# A minibinder interface on protein-glutamate methylesterase

The surface covered on the target, a protein-glutamate methylesterase from Pseudomonadota, comprised an exposed β-strand, the hydrophobic faces of the helices flanking it, and a loop near the C-terminus. All structures and binding outcomes described here came from computation rather than experiment.

Target sequence: MKDRIFVIGASLSGIDALCDLVSKLPAGFPAPIFVAQHVAPHSPGMLPYLLSNAGPLPAIHPKTAELFEPGAIYVAPPDRHMLLERGYIRLSHGPRENLARPAIDPLFRSAAIAYGSAAGWFSLDN

Starting binder sequence: MKKIIPKKSSSGGNTYALRYKLEGIIVAFIIETKDLEEAKKYQKMIDEIIESTNLKIEAEVYVPKE

Modelled complex:
């Protein structure tokens, strides 16, 4: 059972901060790591490459229904929301009334529903 | 460092969430466990990682509420 997760949301300007944080994660980090960054609509999806080079953990764009494992970084792919279920990842083309994909709120909201039912989440747009 | 305050979970353990707003990023570490000492161990690990970065903490936001 997957009972620990680390979730990271980054603003459009937050790539350097994200790389700094990832560079400090130890090899064998004891939880899966999920990243969503607000990106321009036609961004080329370079984030897994940057993060894999910034620190010791592998970073990838997951496929839908992918089971996640500790010590890996899962980056929301371009033009998809990344949603968490207990033990696996779901990718959605669903709009949720906004034009941004990926977006931070869907990731954090799904994590709260799956893992922390009472947790309040906030958006970096605040 | 903020204390972790447990709330009941559906699995019989407690859910602990450590949340930080940093420059340009927001992070949350979520763990469900019956063992408070395990939650404290991970809290210390996450705090040390964040302190080792060059990032300033803009806010510490933690649950549980209620």
């Amino acid at each position: 059972m997957k009972d620990r997760i680390f979730v990271i949301g980054a603003s459009l300007s937050g790539i350097d901060a994200l790389c700094d944080l990832v560079s400090k994660l130890p090899a064998g980090f004891p939880a899966p790591i999920f990243v969503a960054q607000h990106v321009a609509p036609h961004s080329p999806g370079m984030l897994p490459y940057l993060l894999s080079n910034a620190g010791p953990l592998p970073a990838i764009h997951p496929k839908t229904a992918e089971l996640f494992e500790p010590g890996a970084i899962y980056v929301a792919p371009p033009d998809r929301h990344m949603l968490l279920e207990r033990g696996y990842i779901r990718l959605s083309h669903g709009p949720r009334e906004n034009l941004a994909r990926p977006a931070i709120d869907p990731l954090f909201r799904s994590a709260a529903i799956a893992y922390g039912s009472a947790a309040g989440w906030f958006s970096l747009d605040n | 460092m903020k204390k972790i305050i447990p709330k009941k979970s559906s699995s019989g353990g407690n859910t602990y969430a450590l949340r930080y707003k940093l420059e340009g990023i927001i992070v949350a570490f979520i763990i469900e466990t019956k063992d408070l000492e395990e939650a404290k161990k991970y809290q210390k690990m996450i705090d040390e990682i964040i302190e080792s970065t060059n990032l300033k903490i803009e806010a510490e936001v933690y649950v549980p509420k209620e």

The 66-residue binder had three strands and a helix, and its second strand paired with the target backbone from D3 to S11. Each mutant was made from and compared with the parent, the best design at that point. Residues belong to the binder unless assigned to the target.

## The pairing strand and its surroundings

With R19S+T53L+N54A+V63F applied, predicted binding was roughly maintained. S19 gave up the contact with target W121, A54 lost a backbone hydrogen bond to target D20, and L53 still met target D20 and L21 but no longer K24. Position 63 stayed outside the interface. These peripheral contacts seemed dispensable in this background, and the starting design remained the parent.

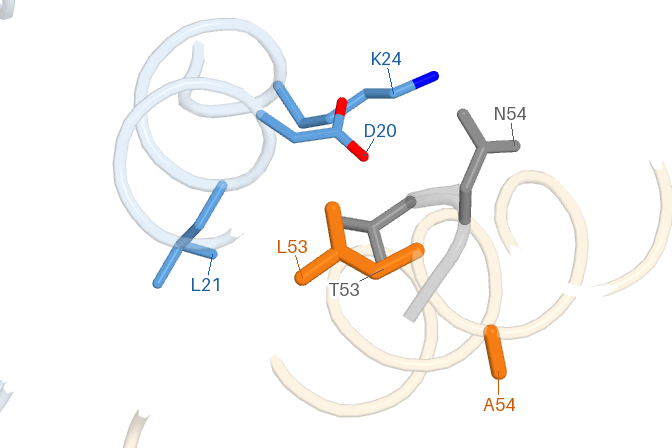
T53L and N54A near target D20, L21 and K24, with old side chains gray, new ones orange and target residues blue. Only one of the repeated predictions is pictured each time, with dashes for its possible hydrogen bonds; some don't hold up in repeat predictions, and the text doesn't count them.

In silico, the affinity of T15I+L18F+A28L+I31V improved over the parent. On the pairing strand, L28 reached target F108, whereas alanine had touched target W121, and V31 stayed against target R4. I15 replaced a hydrogen bond to the backbone of target Y115 with packing against that residue, while F18 made no lasting contact. Y42 gained a hydrogen bond to target R4. Added hydrophobic contact may have helped, and all four substitutions were carried forward.

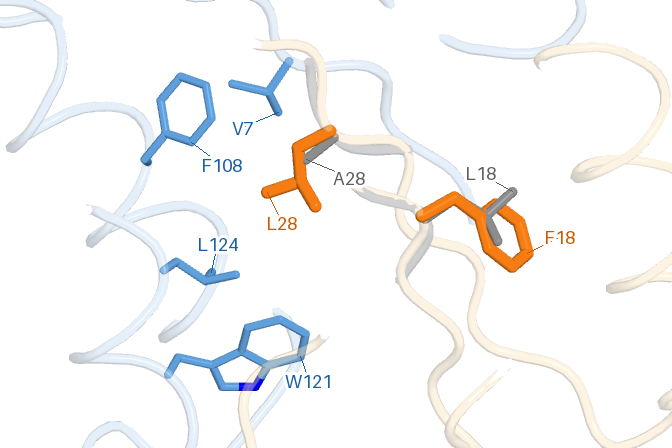
A28L and L18F with target V7, F108, W121 and L124.

According to the structural model, I30F+K65R decreased binding. I30 had rested on target I5 and Y115, and phenylalanine additionally reached target A111, A112 and F122. R65 lost a glancing contact with target S123, and binder F29 separated from target F29. The ring touched more of the target but may have crowded the paired strands.

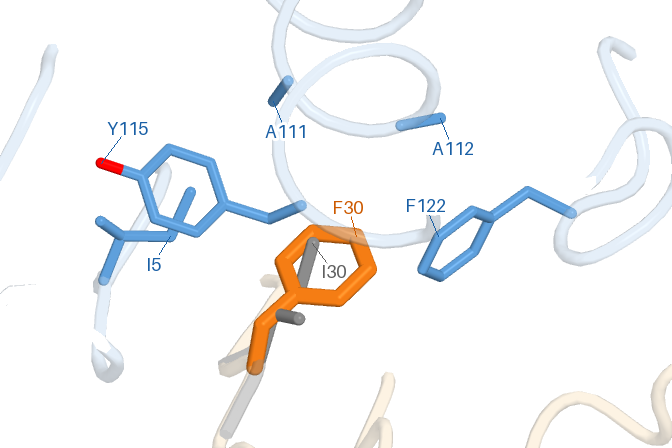
I30F among target I5, A111, A112, Y115 and F122.

With G24Q+F29I+I46L+T53K applied, predicted binding fell sharply, and no reliable bound arrangement emerged. In the parent, G24 hydrogen-bonded to target S11, F29 and I46 both lay against target F6 and F29, and T53 sat beside target K24. Lost glycine flexibility, lost aromatic packing or repulsion between lysines could each have contributed.

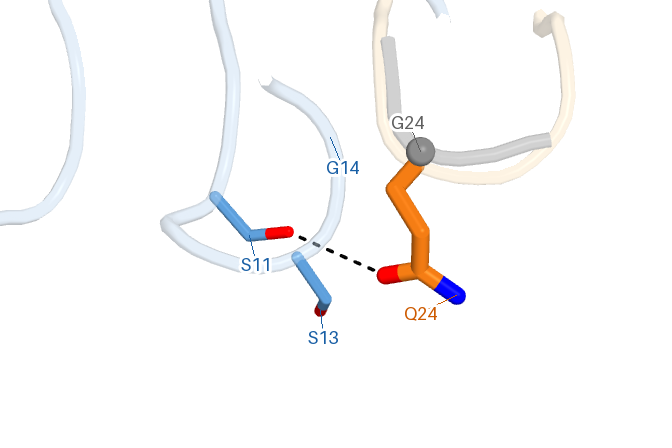
G24Q beside target S11, S13 and G14.

In silico, the affinity of I26E+V27Y+F29L+E32D declined steeply, and the binder could not be placed with confidence. All four substitutions lay on the pairing strand. Glutamate put a charge where I26 had met target F108, and tyrosine added bulk where V27 had fitted against target F6 and I8. Both were plausible liabilities, though neither was tested alone.

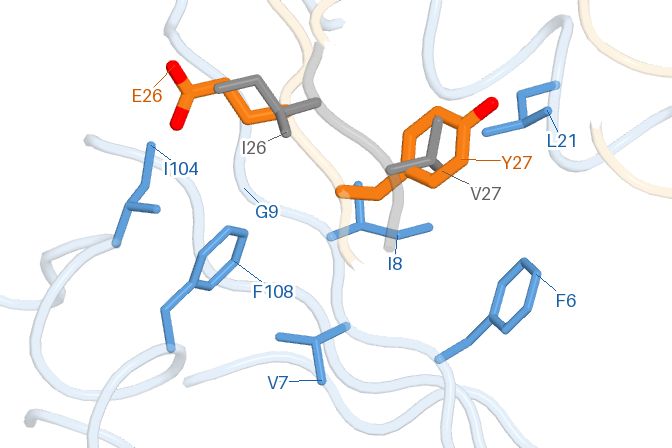
I26E and V27Y with target F6, I8, I104 and F108.

According to the structural model, L28A+V31S weakened binding. A28 kept its backbone pairing with target V7 but no longer reached target F108, and S31 only grazed target D3 and R4, where valine had lain against the arginine. F29 also lost target I5. Reduced nonpolar contact along the strand was a likely cause, but either position could have been responsible.

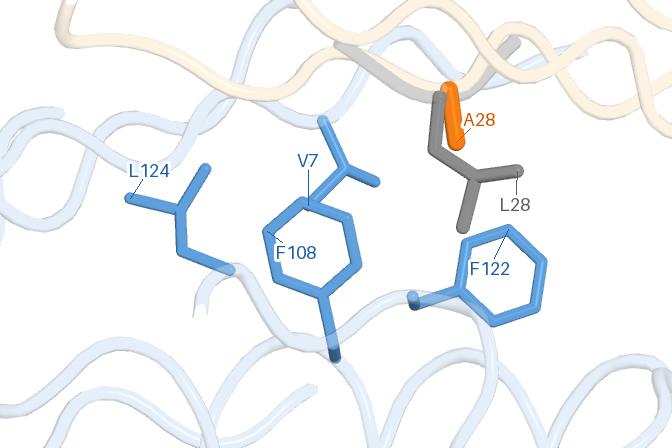
L28A with target V7, F108, F122 and L124.

With A17V+E32D applied, binding was predicted to be reduced. V17 made fuller contact with target W121, and D32 preserved both the backbone pairing with target D3 and the salt bridge to target R86. The shorter acid, however, pressed against the like-charged target D3, and binder F29 lost target F29 and A31. These changes may have outweighed any gain at position 17.

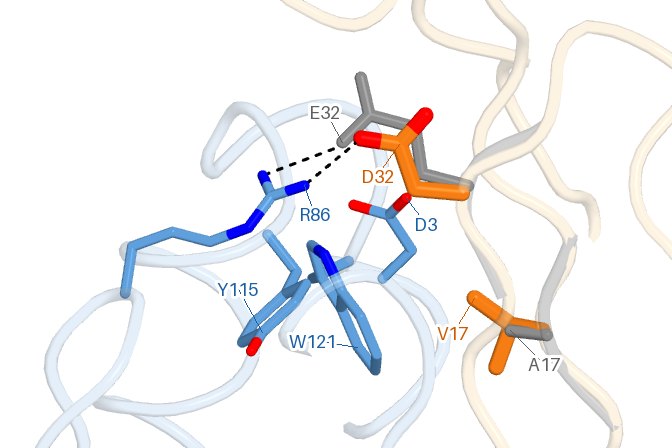
E32D and A17V with target D3, R86, Y115 and W121.

In silico, the affinity of V31L+P64V was on par with the parent, which was retained. L31 lay against target R4 as valine had, and V64 lost faint contacts with target G120 and W121. The binder shifted, bringing I15 onto target G116 and breaking the salt bridge between E38 and target R4, with little apparent net effect.

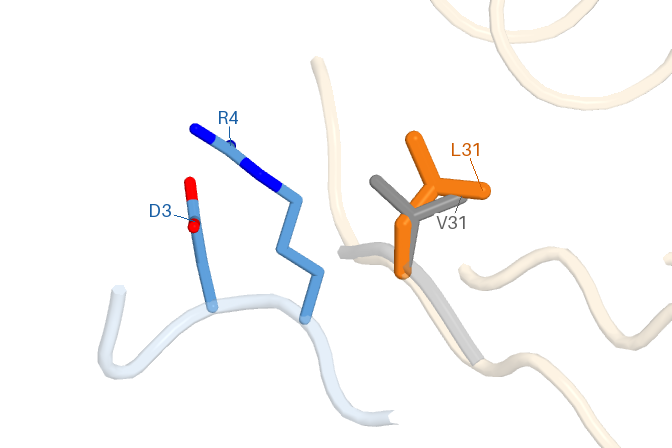
V31L beside target D3 and R4.

According to the structural model, I15L+E32Y+N54D+L55P greatly decreased binding. Y32 kept its backbone pairing but forfeited the salt bridge to target R86, and position 15 moved from target Y115 to G116. D54 preserved the backbone hydrogen bond to target D20, whereas P55 only brushed target A17, and I25 lost target L21. Both the missing charge pair and looser packing on the target helix probably mattered.

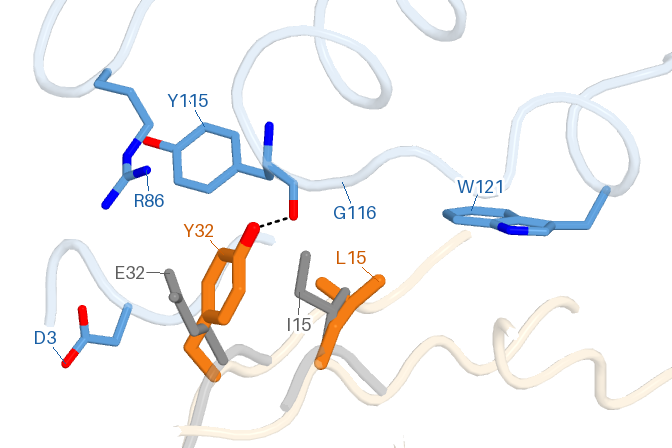
E32Y and I15L with target D3, R86, Y115 and G116.

## The target's C-terminal loop and the adjoining sheet

With A17E+L28A+P64V+E66Q applied, predicted binding was enhanced, and this mutant became the parent. On the first strand, E17 lay against target W121 and hydrogen-bonded to the backbone of target A118, while the unchanged R19 gained hydrogen bonds to the backbone of target A118, A119 and G120. A28 traded target F108 for W121, and V64 and Q66 made no stable contact. Since L28A had also appeared in a mutant predicted to be weaker, the new polar network was the likelier source of the gain.

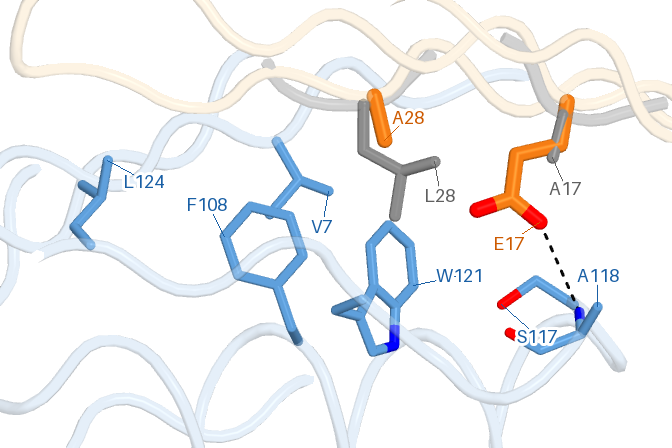
L28A and A17E with target V7, F108, A118 and W121.

In silico, the affinity of K21L+A59G declined relative to the new parent. L21 still touched target F122 but could not replace the lysine's hydrogen bond to the backbone of target S123. G59, on the third strand, lacked the methyl group that had met target F122, and R19 lost its bond to target A119. The hold on this loop appeared to loosen, despite a new bond from K7 to target G116.

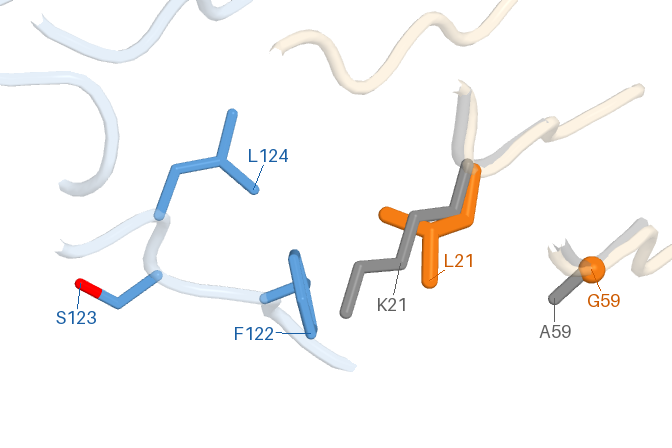
K21L and A59G beside target F122, S123 and L124.

According to the structural model, F29E+I30V+Y42Q+I50L lowered binding substantially. E29 formed a salt bridge with target R4 but abandoned target I5, F29 and A31. V30 lost side-chain contact with target I5, Q42 no longer covered target R4 and P30, and position 50 remained marginal. Hydrogen bonds from E17 and R19 to the target loop also disappeared. A new charge pair apparently could not replace the aromatic packing.

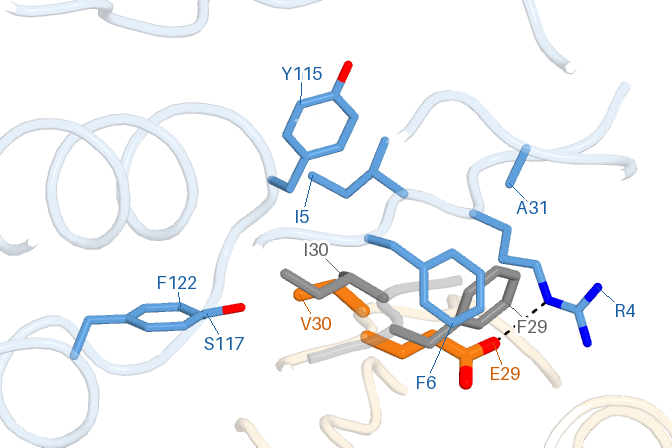
I30V and F29E with target R4, I5, F6 and A31.

With E17D+V27A applied, binding was predicted to strengthen, and both substitutions were carried forward. The shorter D17 left target A118 and W121 to hydrogen-bond with target S117, which also gained a hydrogen bond from R19 and contact with I15. A27 retained target F6 but lost I8. Convergence on the serine offered a plausible explanation, although a benefit from the smaller residue at position 27 could not be excluded.

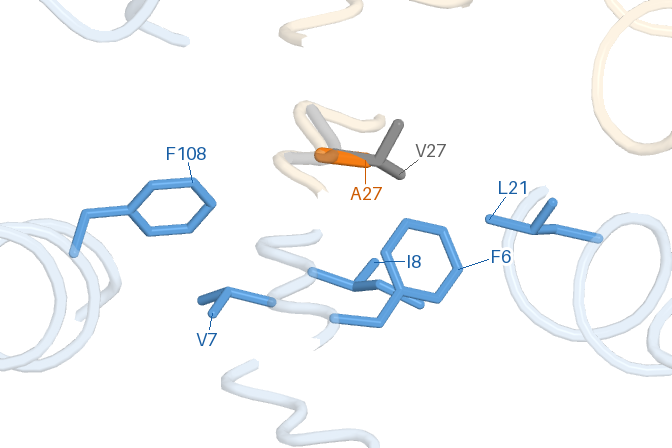
V27A with target F6, V7, I8 and L21.

In silico, the affinity of I4V+I30V+V61I+K65A fell below that of the parent. V4 stayed outside the interface, V30 kept target I5 and added S117, and I61 kept target F122. A65 lost only light contacts with the target loop. These local changes explained little, but R19 lost its interactions with target S117, A119 and F122, suggesting an indirect cost.

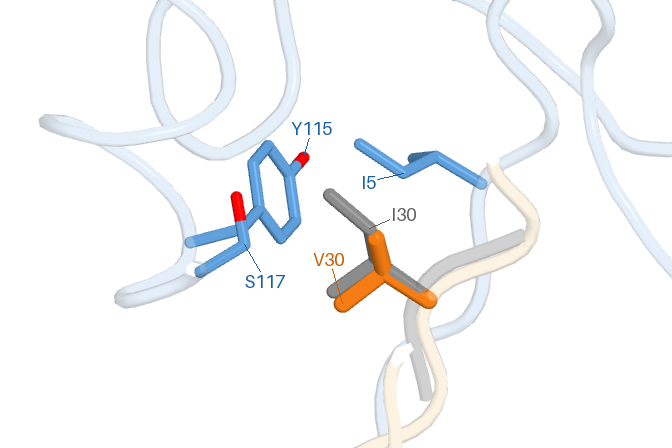
I30V with target I5, Y115 and S117.

## The target helix and the hydrophobic center

According to the structural model, I15K+I25M+L55F+V61A decreased binding. M25 kept target A17, L18 and L21 and added I8, while F55 spread onto target D16 and D20. On the loop side, K15 moved from target G116 and S117 to Y115, A61 scarcely reached target F122, and R19 lost its bond to target S117. Broader coverage around the helix seemingly failed to offset these losses.

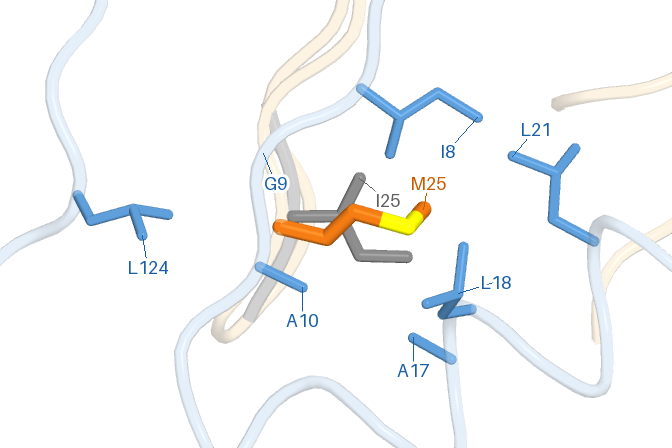
I25M among target I8, A17, L18 and L21.

With R19F+I25T+I26M+E32Y applied, predicted binding was severely reduced, and no dependable complex was obtained. Phenylalanine could not supply the hydrogen bonds that R19 had donated to the target loop, nor tyrosine the charge that had paired E32 with target R86. Both isoleucines facing the target helices were also replaced, so the damage could not be assigned to one site.

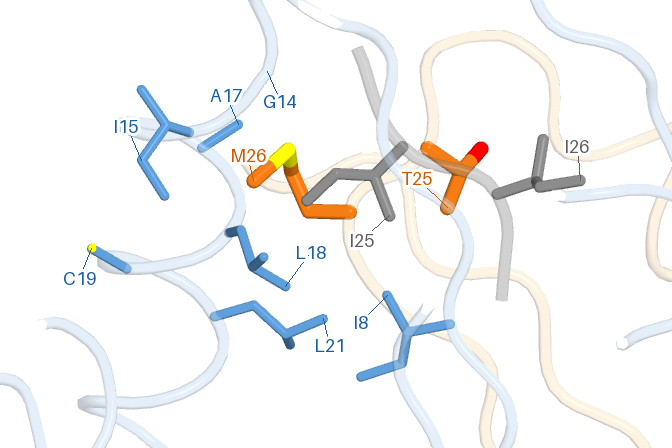
I26M and I25T, overlaid on the parent's pose, with target I8, A17, L18 and L21.

In silico, the affinity of F29I+L55I declined. Binder F29 had spanned target R4, I5, F6, F29 and A31, of which isoleucine retained only F6. I55 extended its contact from target A17 to D20 and L21, but R19 lost target S117 and F122. The result suggested that a branched aliphatic side chain could not fill the space occupied by the ring.

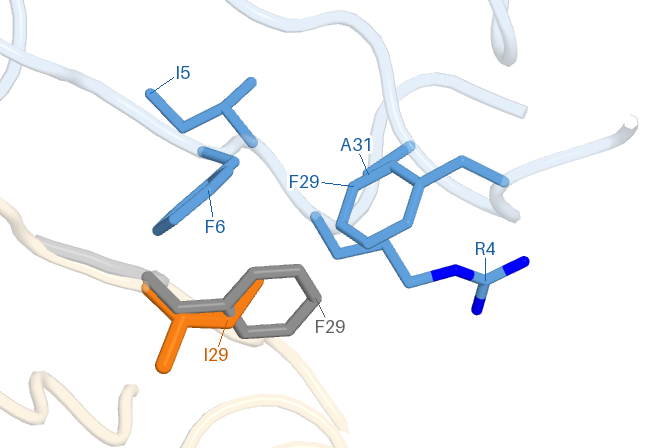
F29I with target R4, I5, F6, F29 and A31.

According to the structural model, P6F+I25H+I30L+K65L caused a large drop in binding. H25 left target A17, L18 and L21 for target A10 and S11, hydrogen-bonding to the serine. F6 of the binder made no lasting contact, and L30 kept target I5. L65 settled on target S117 as I15 and D17 lost their packing there. Vacating the hydrophobic patch on the helix was probably costly, perhaps compounded by disturbance at the loop.

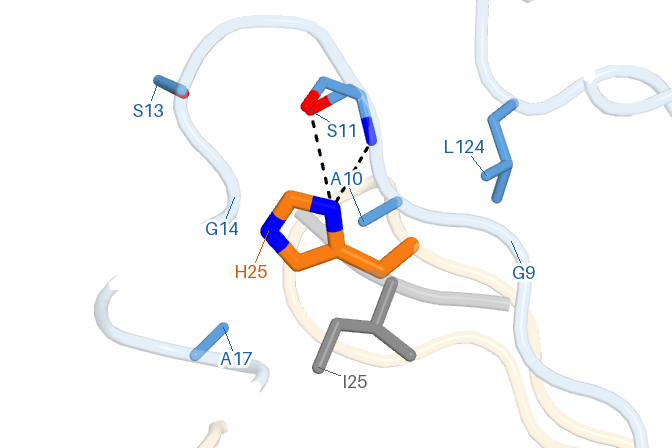
I25H with target A10, S11, G14 and A17.

With G24F+A28F+T53R+V61R applied, binding was expected to be far weaker, and the binder had no well-defined placement. Large rings replaced small residues whose backbones had paired with target S11 and V7. Arginines were introduced where T53 had met target L21 and K24 and where V61 had met target F122. Crowding and poorly accommodated charge were both plausible causes.

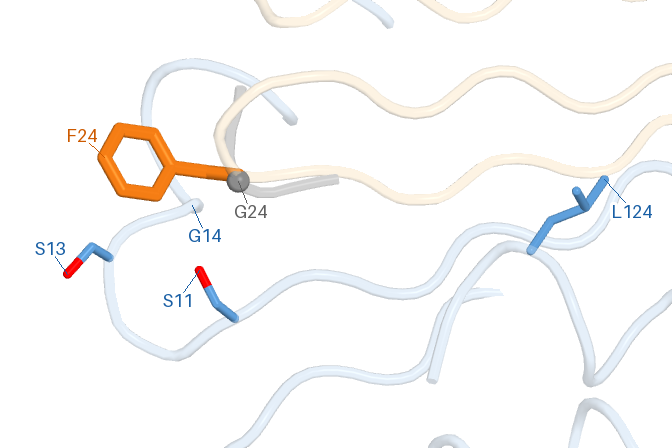
G24F beside target S11, S13, G14 and L124.

## The complete interface

The best design was the E17D+V27A mutant, which had a confidently modelled interface and was predicted to bind far better than the starting binder. It differed from the start by T15I+A17D+L18F+V27A+I31V+P64V+E66Q, position 28 having returned to alanine.

Final binder sequence: MKKIIPKKSSSGGNIYDFRYKLEGIIAAFIVETKDLEEAKKYQKMIDEIIESTNLKIEAEVYVVKQ

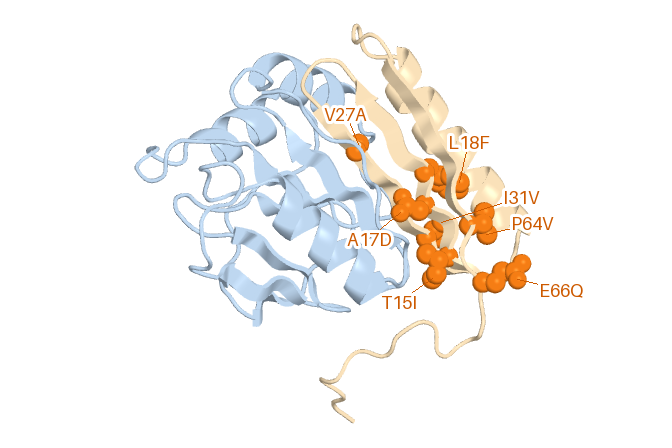
The final complex, with the target pale blue, the binder pale orange and side chains that differ from the start as orange spheres.

The predictions favored a binder whose backbone, from G24 to E32, paired with the target strand while hydrophobic side chains covered both flanks. I25 suited target A17, L18 and L21, I26 suited target I104, F108 and F122, and I30 suited target I5. An aromatic residue at position 29, supported by Y42, M45, I46 and I49 on the binder helix, covered the patch around target F6 and F29. Glycine was retained at position 24, alanine sufficed at 27, and alanine or leucine was accommodated at 28.

Around this core, the predictions favored glutamate at position 32 opposite target R86, and hydrogen-bonding side chains facing the target's C-terminal loop: aspartate at 17, arginine at 19 and lysine at 21. Small nonpolar residues at 59 and 61 covered target F122. The predictions disfavored polar replacements at 25, 26 and 29, aromatic rings at 24, 27, 28 and 30, and extra packing gained at the expense of the loop hydrogen bonds. Because every mutant combined substitutions, these preferences at individual positions remained inferences.